# Minibinder design against an Obtectomera alcohol dehydrogenase

The target was an alcohol dehydrogenase from Obtectomera, possibly a single domain of the enzyme.

Target sequence: MDINSMAVMEWTVKFYKYMSLANGGKGGTIINVSSIFGYRITPFIPYYHASKYAVLGFSKSMGHEKNFQKFGVRVVTLCPGLTHTNLTANPNAWEDLLDEFVEDLQSNYDWQDPSAIGDGTVEIFREGDSGSAWVVEGSRPAEKIKF

The site comprised an exposed β-strand, the helices flanking it and nearby loops. The starting design, a 72-residue minibinder, laid its first strand alongside the target's, with its second strand and first helix on either side.

Starting design: MEDPNAPVDNPNEEDGVDRVLVLPMEDANGDVLVAVLDQDEPPTVEQVRRIAELAFEDADEAEEYIEELEAQ

Modelled complex:
């Protein structure tokens, strides 16, 4: 399990407890960031898939309608597609698959700029029910993911 | 969404609370970034848009922006 997914979940629980009406908080919204690779599979990045699947499952459970009704904290998941960032400028893959992964990334995805994430997050904050997950891909409007 | 200073409406507004936005995410070095806006007013469209965009561009800029908002 990637250490970074564990840190995300630990921080989320910490802020959730702070915000919770049960603990004297004011309620609010948490938007956790997974990825399209949190529910789609490639052969190149098994640890990244595992960590983003974990964030997605954790966030859906924490944001479950019953929890929102009790504690007043909406939890929604943002799943970005390929976005031009410093992270995606230096991709990595397991085994000897990096060249194939780079070719796949360049050929099969609609890349977007971070401004698309900003716009999509506004839509998600506006529209997202607690426990829902939304994809923002190809600079298109945020779209609720159907599982 | 023409007015960047308008509050962002959300489907839970009648339950009364949309004051804190937390985006736990990774920065370019793999460090966990948590962007938290804690204010008494609902966040504006520009606040939500900028925090999310900056969090993907540069974690330090996201933190600086939030600090500026909270100092107001």
């Amino acid at each position: 399990m990637d250490i970074n997914s564990m840190a995300v979940m630990e921080w989320t629980v910490k802020f959730y407890k702070y915000m919770s009406l049960a603990n004297g908080g004011k309620g609010g919204t948490i938007i956790n960031v997974s990825s399209i690779f949190g529910y789609r599979i490639t052969p190149f990045i098994p640890y990244y898939h595992a960590s983003k699947y974990a964030v997605l499952g954790f966030s859906k459970s924490m944001g479950h309608e019953k929890n929102f009704q009790k504690f007043g904290v909406r939890v929604v998941t943002l799943c970005p597609g390929l976005t031009h960032t410093n992270l995606t400028a230096n991709p990595n893959a397991w085994e000897d698959l990096l060249d194939e992964f780079v070719e796949d990334l360049q050929s099969n995805y609609d890349w977007q700029d971070p401004s698309a994430i900003g716009d999509g997050t506004v839509e998600i904050f506006r529209e997202g029910d607690s426990g829902s997950a939304w994809v923002v891909e190809g600079s298109r409007p945020a779209e609720k993911i159907k599982f | 969404m023409e007015d960047p200073n308008a509050p962002v409406d959300n489907p839970n507004e009648e339950d009364g609370v949309d004051r804190v936005l937390v985006l736990p995410m990774e920065d370019a070095n793999g460090d966990v970034l948590v962007a938290v806006l804690d204010q008494d007013e609902p966040p504006t469209v520009e606040q939500v848009r900028r925090i999310a965009e900056l969090a993907f561009e540069d974690a330090d800029e996201a933190e600086e922006y939030i600090e500026e908002l909270e100092a107001q």

All structures and outcomes here were computed, not measured. Each trial mutated the best design so far, called the template, and was compared with it.

## Trial 1: Asn12Asp, Asp15Asn, Glu53Asp

The binder bearing these mutations was predicted to stick less well than the template. Glu53, in the first helix, had rested on target Pro114 and Ser115, whereas the shorter Asp only grazed Ser115 and Gly118, suggesting insufficient reach. Both loop mutations also lost faint contacts with target Phe68.

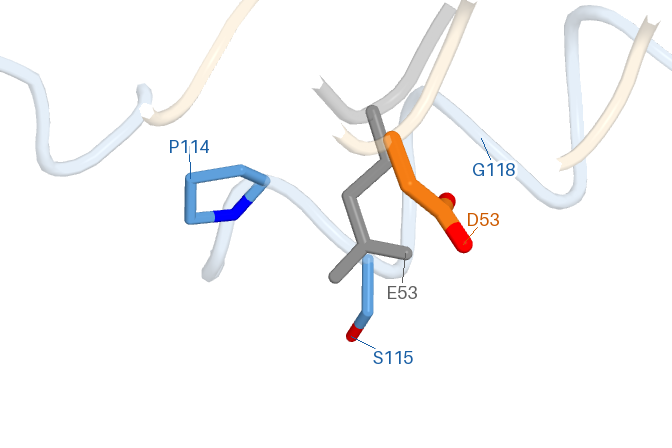
Glu53Asp near target Pro114, Ser115 and Gly118, with the old side chain gray, the new one orange and target residues blue. Each close-up shows one of several predicted models, with close polar atoms joined by dashes; the text follows the consensus of the predictions, so the two can differ.

## Trial 2: Ala28Ile, Val48Phe

Predicted engagement of the target by this variant stayed about level. In the first helix, Phe48 covered target Thr121, Val122 and Phe125 just as Val had, so the ring found no new partner. Loop residue Ile28 lost alanine's contact with target Asn86.

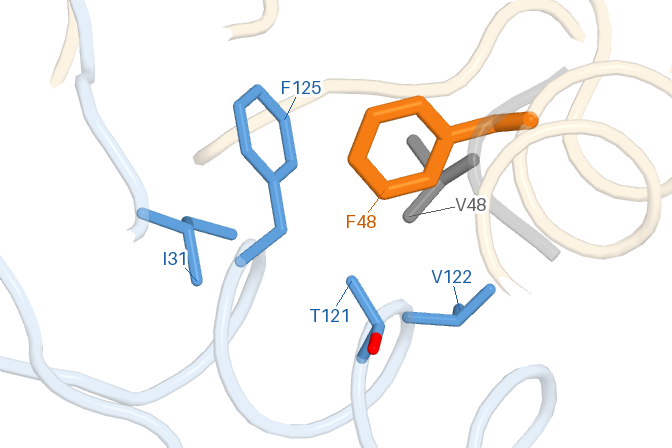
Val48Phe beside target Ile31, Thr121, Val122 and Phe125.

## Trial 3: Asp9Glu, Glu13Phe, Asp38Glu

For these mutations the computed call was better, and they entered the template. Loop residue Glu13 had lacked a steady partner, but Phe lay against target Phe68 and Arg74, which plausibly suited an aromatic ring. Glu9 remained marginal, and Glu38 lost aspartate's hydrogen bond to target Tyr18. Phe13 was the likeliest contributor, though it was not tested alone.

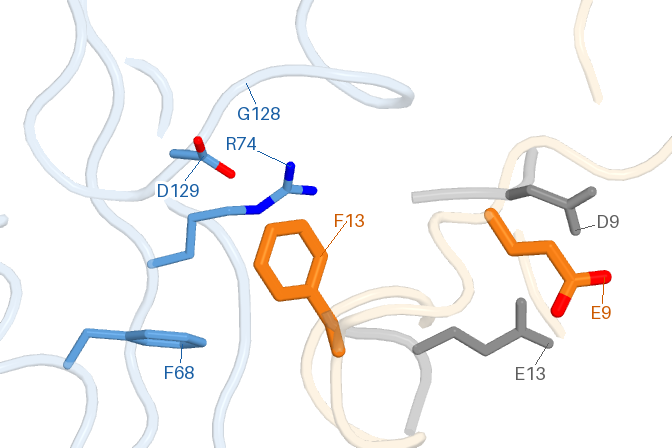
Glu13Phe and Asp9Glu with target Phe68, Arg74, Gly128 and Asp129.

## Trial 4: Glu2Trp, Val22Phe

Built from the new template, this variant was the weaker binder in the prediction. Trp2 replaced a salt bridge to target Arg126 with packing on Val122 and Arg126. In the first strand, Phe22 kept its backbone pairing but traded target Met19 for Trp11 and Thr12. Lost charge pairing or excess bulk could have been responsible.

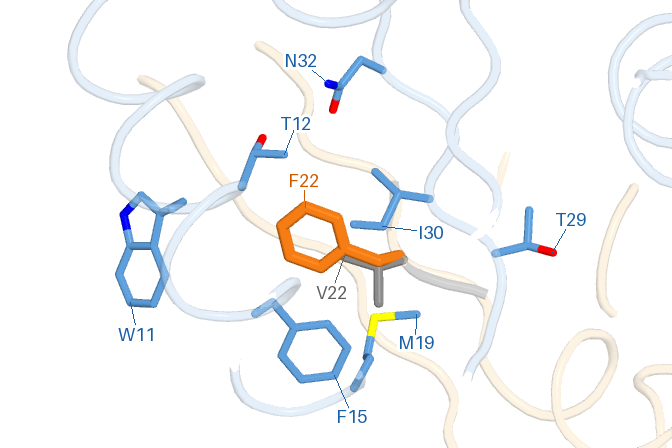
Val22Phe among target Trp11, Thr12, Phe15, Met19, Thr29, Ile30 and Asn32.

## Trial 5: Glu9Ala, Gly30Leu, Val34Asn

With these mutations, the binder was expected to hold the target less well. Val34, in the second strand, had sat against target Trp11 and Phe15, while Asn merely brushed Trp11. A polar amide probably suited this aromatic surface poorly. Leu30 gained contact with target Trp11, and position 9 stayed peripheral.

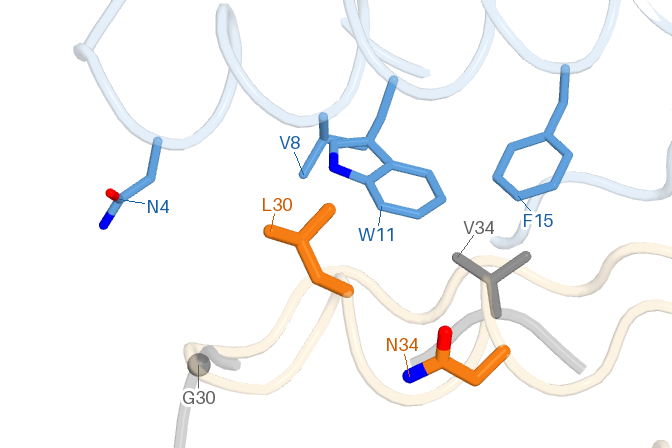
Val34Asn and Gly30Leu near target Asn4, Val8, Trp11 and Phe15.

## Trial 6: Val17Gly, Asp40Pro, Ala59Gly

Modelled engagement persisted roughly unchanged. Gly17 gave up valine's backbone hydrogen bond to target Thr29 and its packing on Phe68 and Arg74, so these loop contacts appeared dispensable. Positions 40 and 59 had no steady partners before or after.

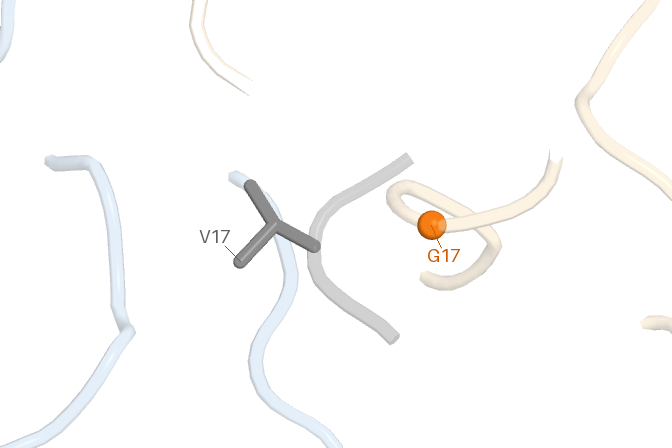
Val17Gly, with the old binder laid onto the new pose and no target residue close enough to draw.

## Trial 7: Leu23Ile, Phe56Tyr

The predicted verdict on this pair was worse. In the first strand, Ile23 loosened leucine's contact with target Ile31. In the first helix, Tyr56 kept most of phenylalanine's partners but exchanged target Leu78 for Thr83. Branching near the backbone at 23, or a hydroxyl in the largely nonpolar pocket around 56, may have fitted poorly.

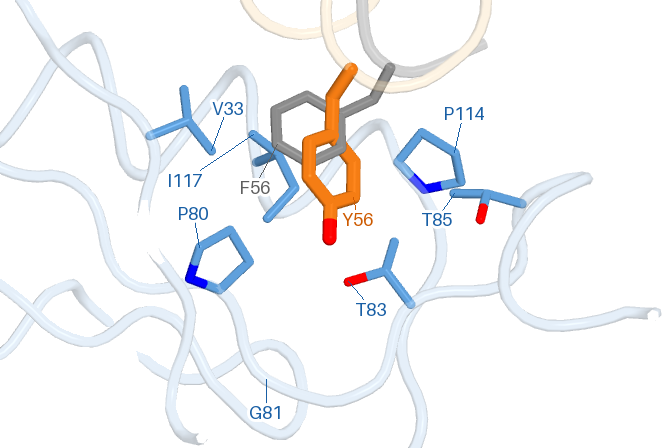
Phe56Tyr among target Val33, Pro80, Gly81, Thr83, Thr85, Pro114 and Ile117.

## Trial 8: Glu2Lys, Glu9Arg, Phe13Tyr

This variant came out as a weaker predicted binder than the template. Lys2 lost the salt bridge to target Arg126, and Arg9 put another positive charge near that arginine, a plausible penalty. Tyr13 retained the ring's packing and added a hydrogen bond to the backbone of target Ser130.

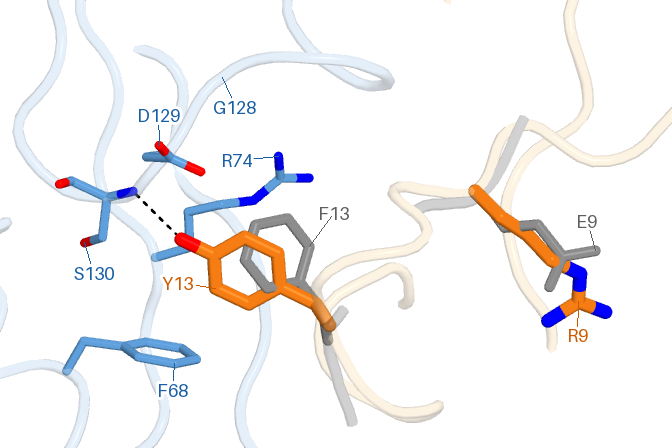
Phe13Tyr and Glu9Arg with target Phe68, Arg74, Gly128, Asp129 and Ser130.

## Trial 9: Pro24Ile, Ala62Leu

The binder carrying this pair was predicted to stick better, and became the template. Pro24, in the first strand, had leaned on target Ile30 and Asn32. Ile instead met target Val8, Trp11 and Thr12 and formed backbone hydrogen bonds with Ile31 and Val33. Proline lacks an amide hydrogen, so replacing it probably let the strand pairing extend. Position 62 made no steady contact either way.

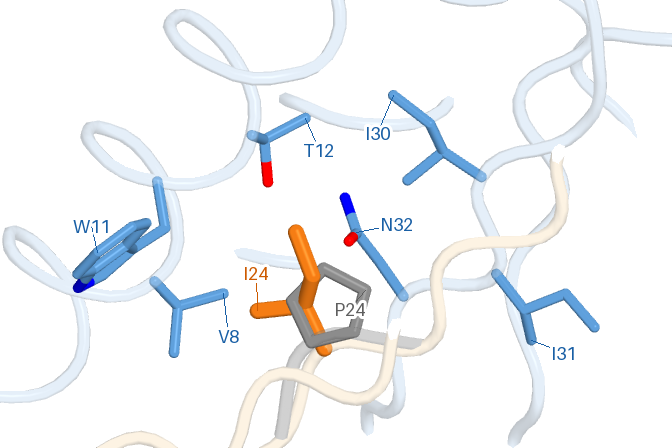
Pro24Ile beside target Val8, Trp11, Thr12, Ile30, Ile31 and Asn32.

## Trial 10: Leu23Val, Ile24Tyr

Computed engagement fell sharply. Tyr24 lost target Trp11 and Thr12 along with the backbone bond to Val33, and Val23 only skimmed target Val33, where Leu had packed. Neighbouring strand contacts also vanished, suggesting that the large ring, the shorter Val or both disturbed the shared sheet.

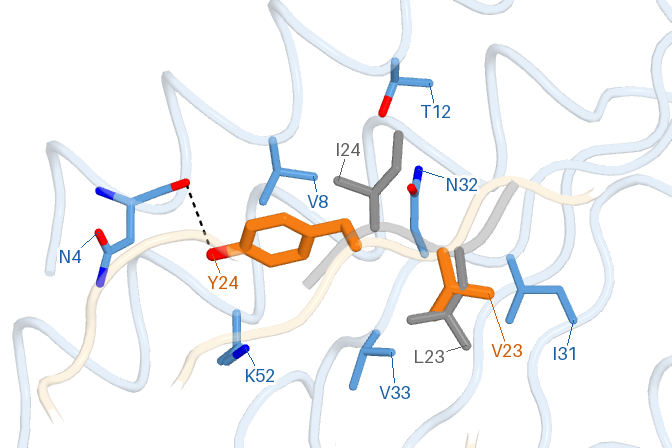
Ile24Tyr and Leu23Val near target Asn4, Val8, Thr12, Ile31, Asn32, Val33 and Lys52.

## Trial 11: Val8Arg, Glu38Gln

Here the predicted call was no real difference. Arg8 lost the loop's packing on target Phe125 and Arg126. In this template, second-strand Glu38 hydrogen-bonded to target Tyr18 and formed a salt bridge with Lys26, and neutral Gln kept only the Tyr18 interaction. Neither loss seemed important.

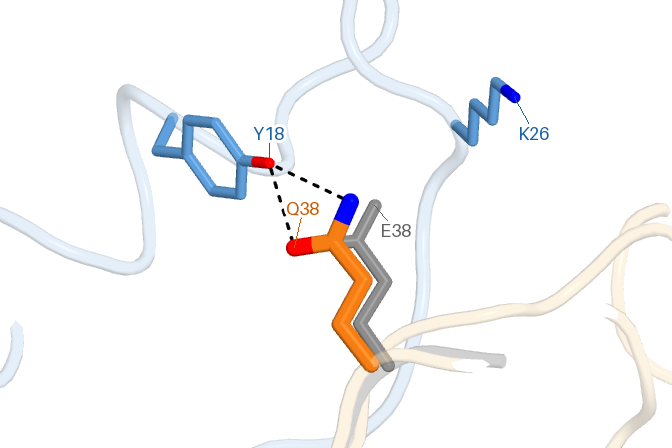
Glu38Gln with target Tyr18 and Lys26.

## Trial 12: Asn12Asp, Glu53Leu

As modelled, this variant bound neither more strongly nor more weakly than the template. Asp12 lost a hydrogen bond to target Asp129, while Leu53 preserved the packing on target Pro114 and Ser115. Since trial 1 also contained Asn12Asp, the comparison hinted that position 53 needed enough side chain for packing more than it needed charge.

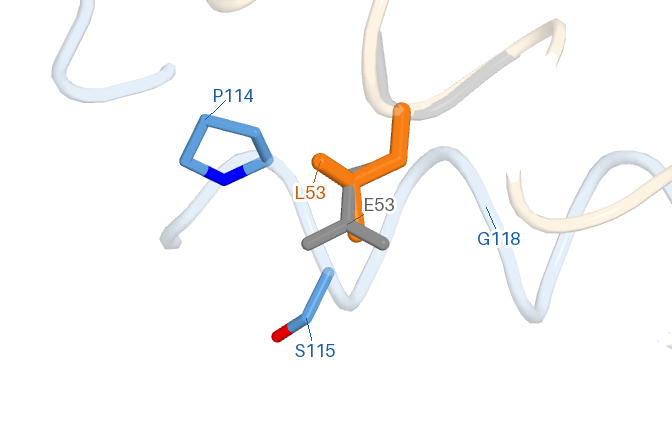
Glu53Leu near target Pro114, Ser115 and Gly118.

## Trial 13: Asn10Met, Val32Ile

The binder with these mutations was expected to stick about as well as the template. Loop residue Met10 exchanged hydrogen bonds to the backbone of target Phe125 and Arg126 for packing on Phe125. Second-strand Ile32 kept target Ala7 and Trp11 but lost Val8, apparently a tolerable swap between similar side chains.

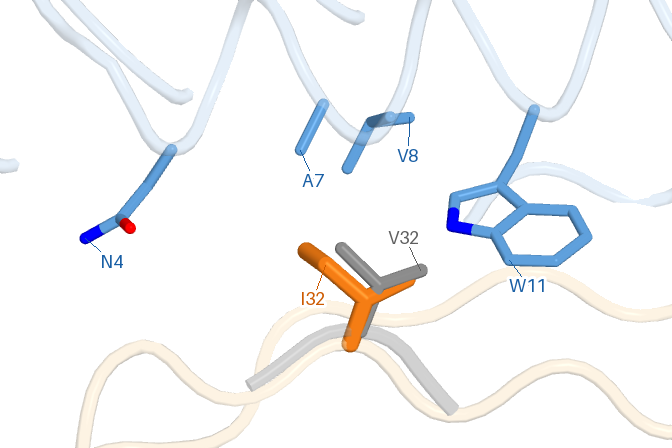
Val32Ile beside target Asn4, Ala7, Val8 and Trp11.

## Trial 14: Val17Asn, Ile24Val

Predicted engagement held steady. Position 17 remained at the fringe of the site. Val24 lost target Trp11 and Thr12 but kept Val8 and the backbone bonds to Ile31 and Val33, implying that strand pairing mattered more here than isoleucine's extra reach.

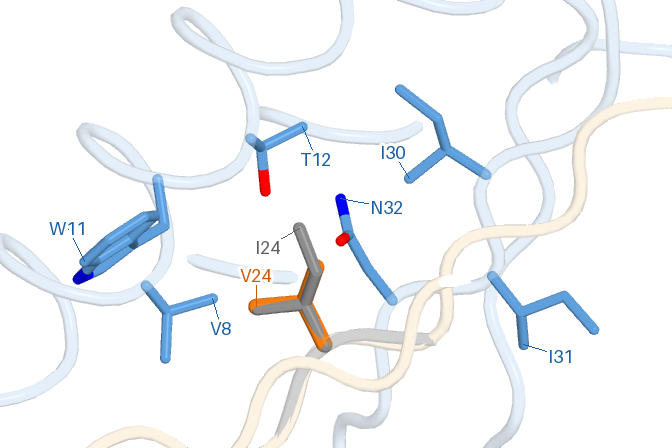
Ile24Val with target Val8, Trp11, Thr12, Ile30, Ile31 and Asn32.

## Trial 15: Pro43Ile, Glu46Arg

The computed call for this pair was better, and both were carried forward. Loop residue Ile43 rested on target Phe125 as Pro had, and helix position 46 had no steady partner as Glu or Arg. The contacts did not explain the gain.

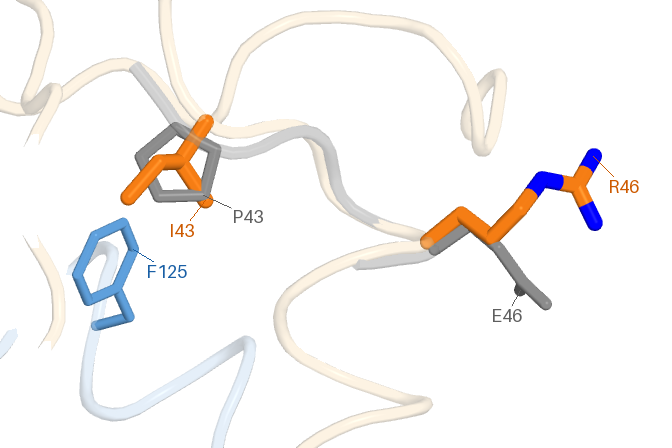
Pro43Ile and Glu46Arg with target Phe125.

## Trial 16: Phe13Met, Ile24Val, Ala28Tyr

Made from the updated template, this variant was the weaker predicted binder. Met13 left target Gly28, Phe68 and Arg74 for Gly27 and Gly72, while Tyr28 moved from target Asn86 to Tyr48. Val24 again lost target Trp11 and Thr12, but it had been tolerated in trial 14, so the loop mutations were likelier causes.

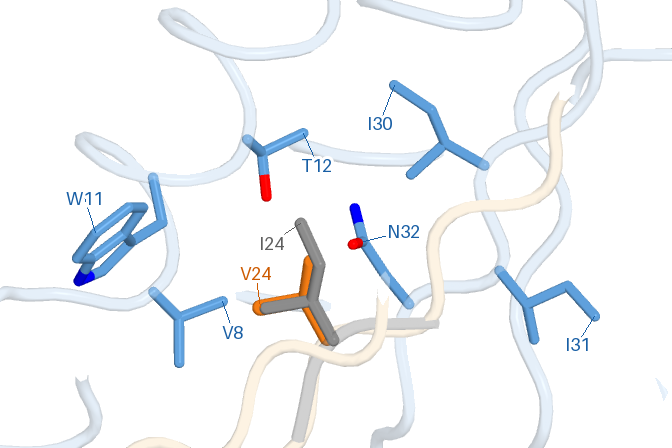
Ile24Val among target Val8, Trp11, Thr12, Ile30, Ile31 and Asn32.

## What this target wants from a binder

The best design came from trial 15 and carried Asp9Glu, Glu13Phe, Pro24Ile, Asp38Glu, Pro43Ile, Glu46Arg and Ala62Leu. Its predicted binding was far better than the starting design's, with a confidently modelled interface.

Final design: MEDPNAPVENPNFEDGVDRVLVLIMEDANGDVLVAVLEQDEPITVRQVRRIAELAFEDADELEEYIEELEAQ

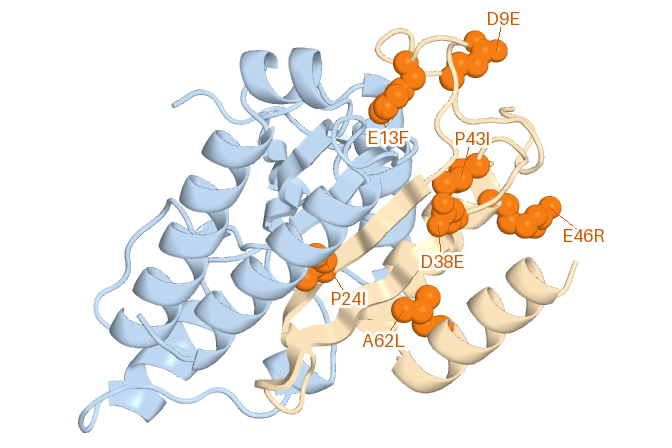
The final complex, with the target pale blue, the binder pale orange and side chains differing from the start as orange spheres.

Because mutations came in groups, preferences at single positions remained inferences. The predictions favored continuous backbone pairing of binder positions 20 to 24 with target Thr29, Ile31 and Val33, using Val22, Leu23 and Ile or Val at 24.

On one flank, they favored aliphatic residues at 32 and 34 against the target helix bearing Trp11 and Phe15. On the other, they favored nonpolar residues at 43 and 48 against target Phe125, Glu or Leu at 53 against target Pro114, and Phe56 against target Val33, Pro80 and Ile117. In the binder's loop, they favored a ring at 13 against target Phe68 and Arg74, and an acid at 2 facing target Arg126.

The predictions argued against proline at 24, large rings at 22 or 24, β-branched residues at 23, Asn at 34, Asp at 53, Tyr at 56, and positive charges at 2 and 9.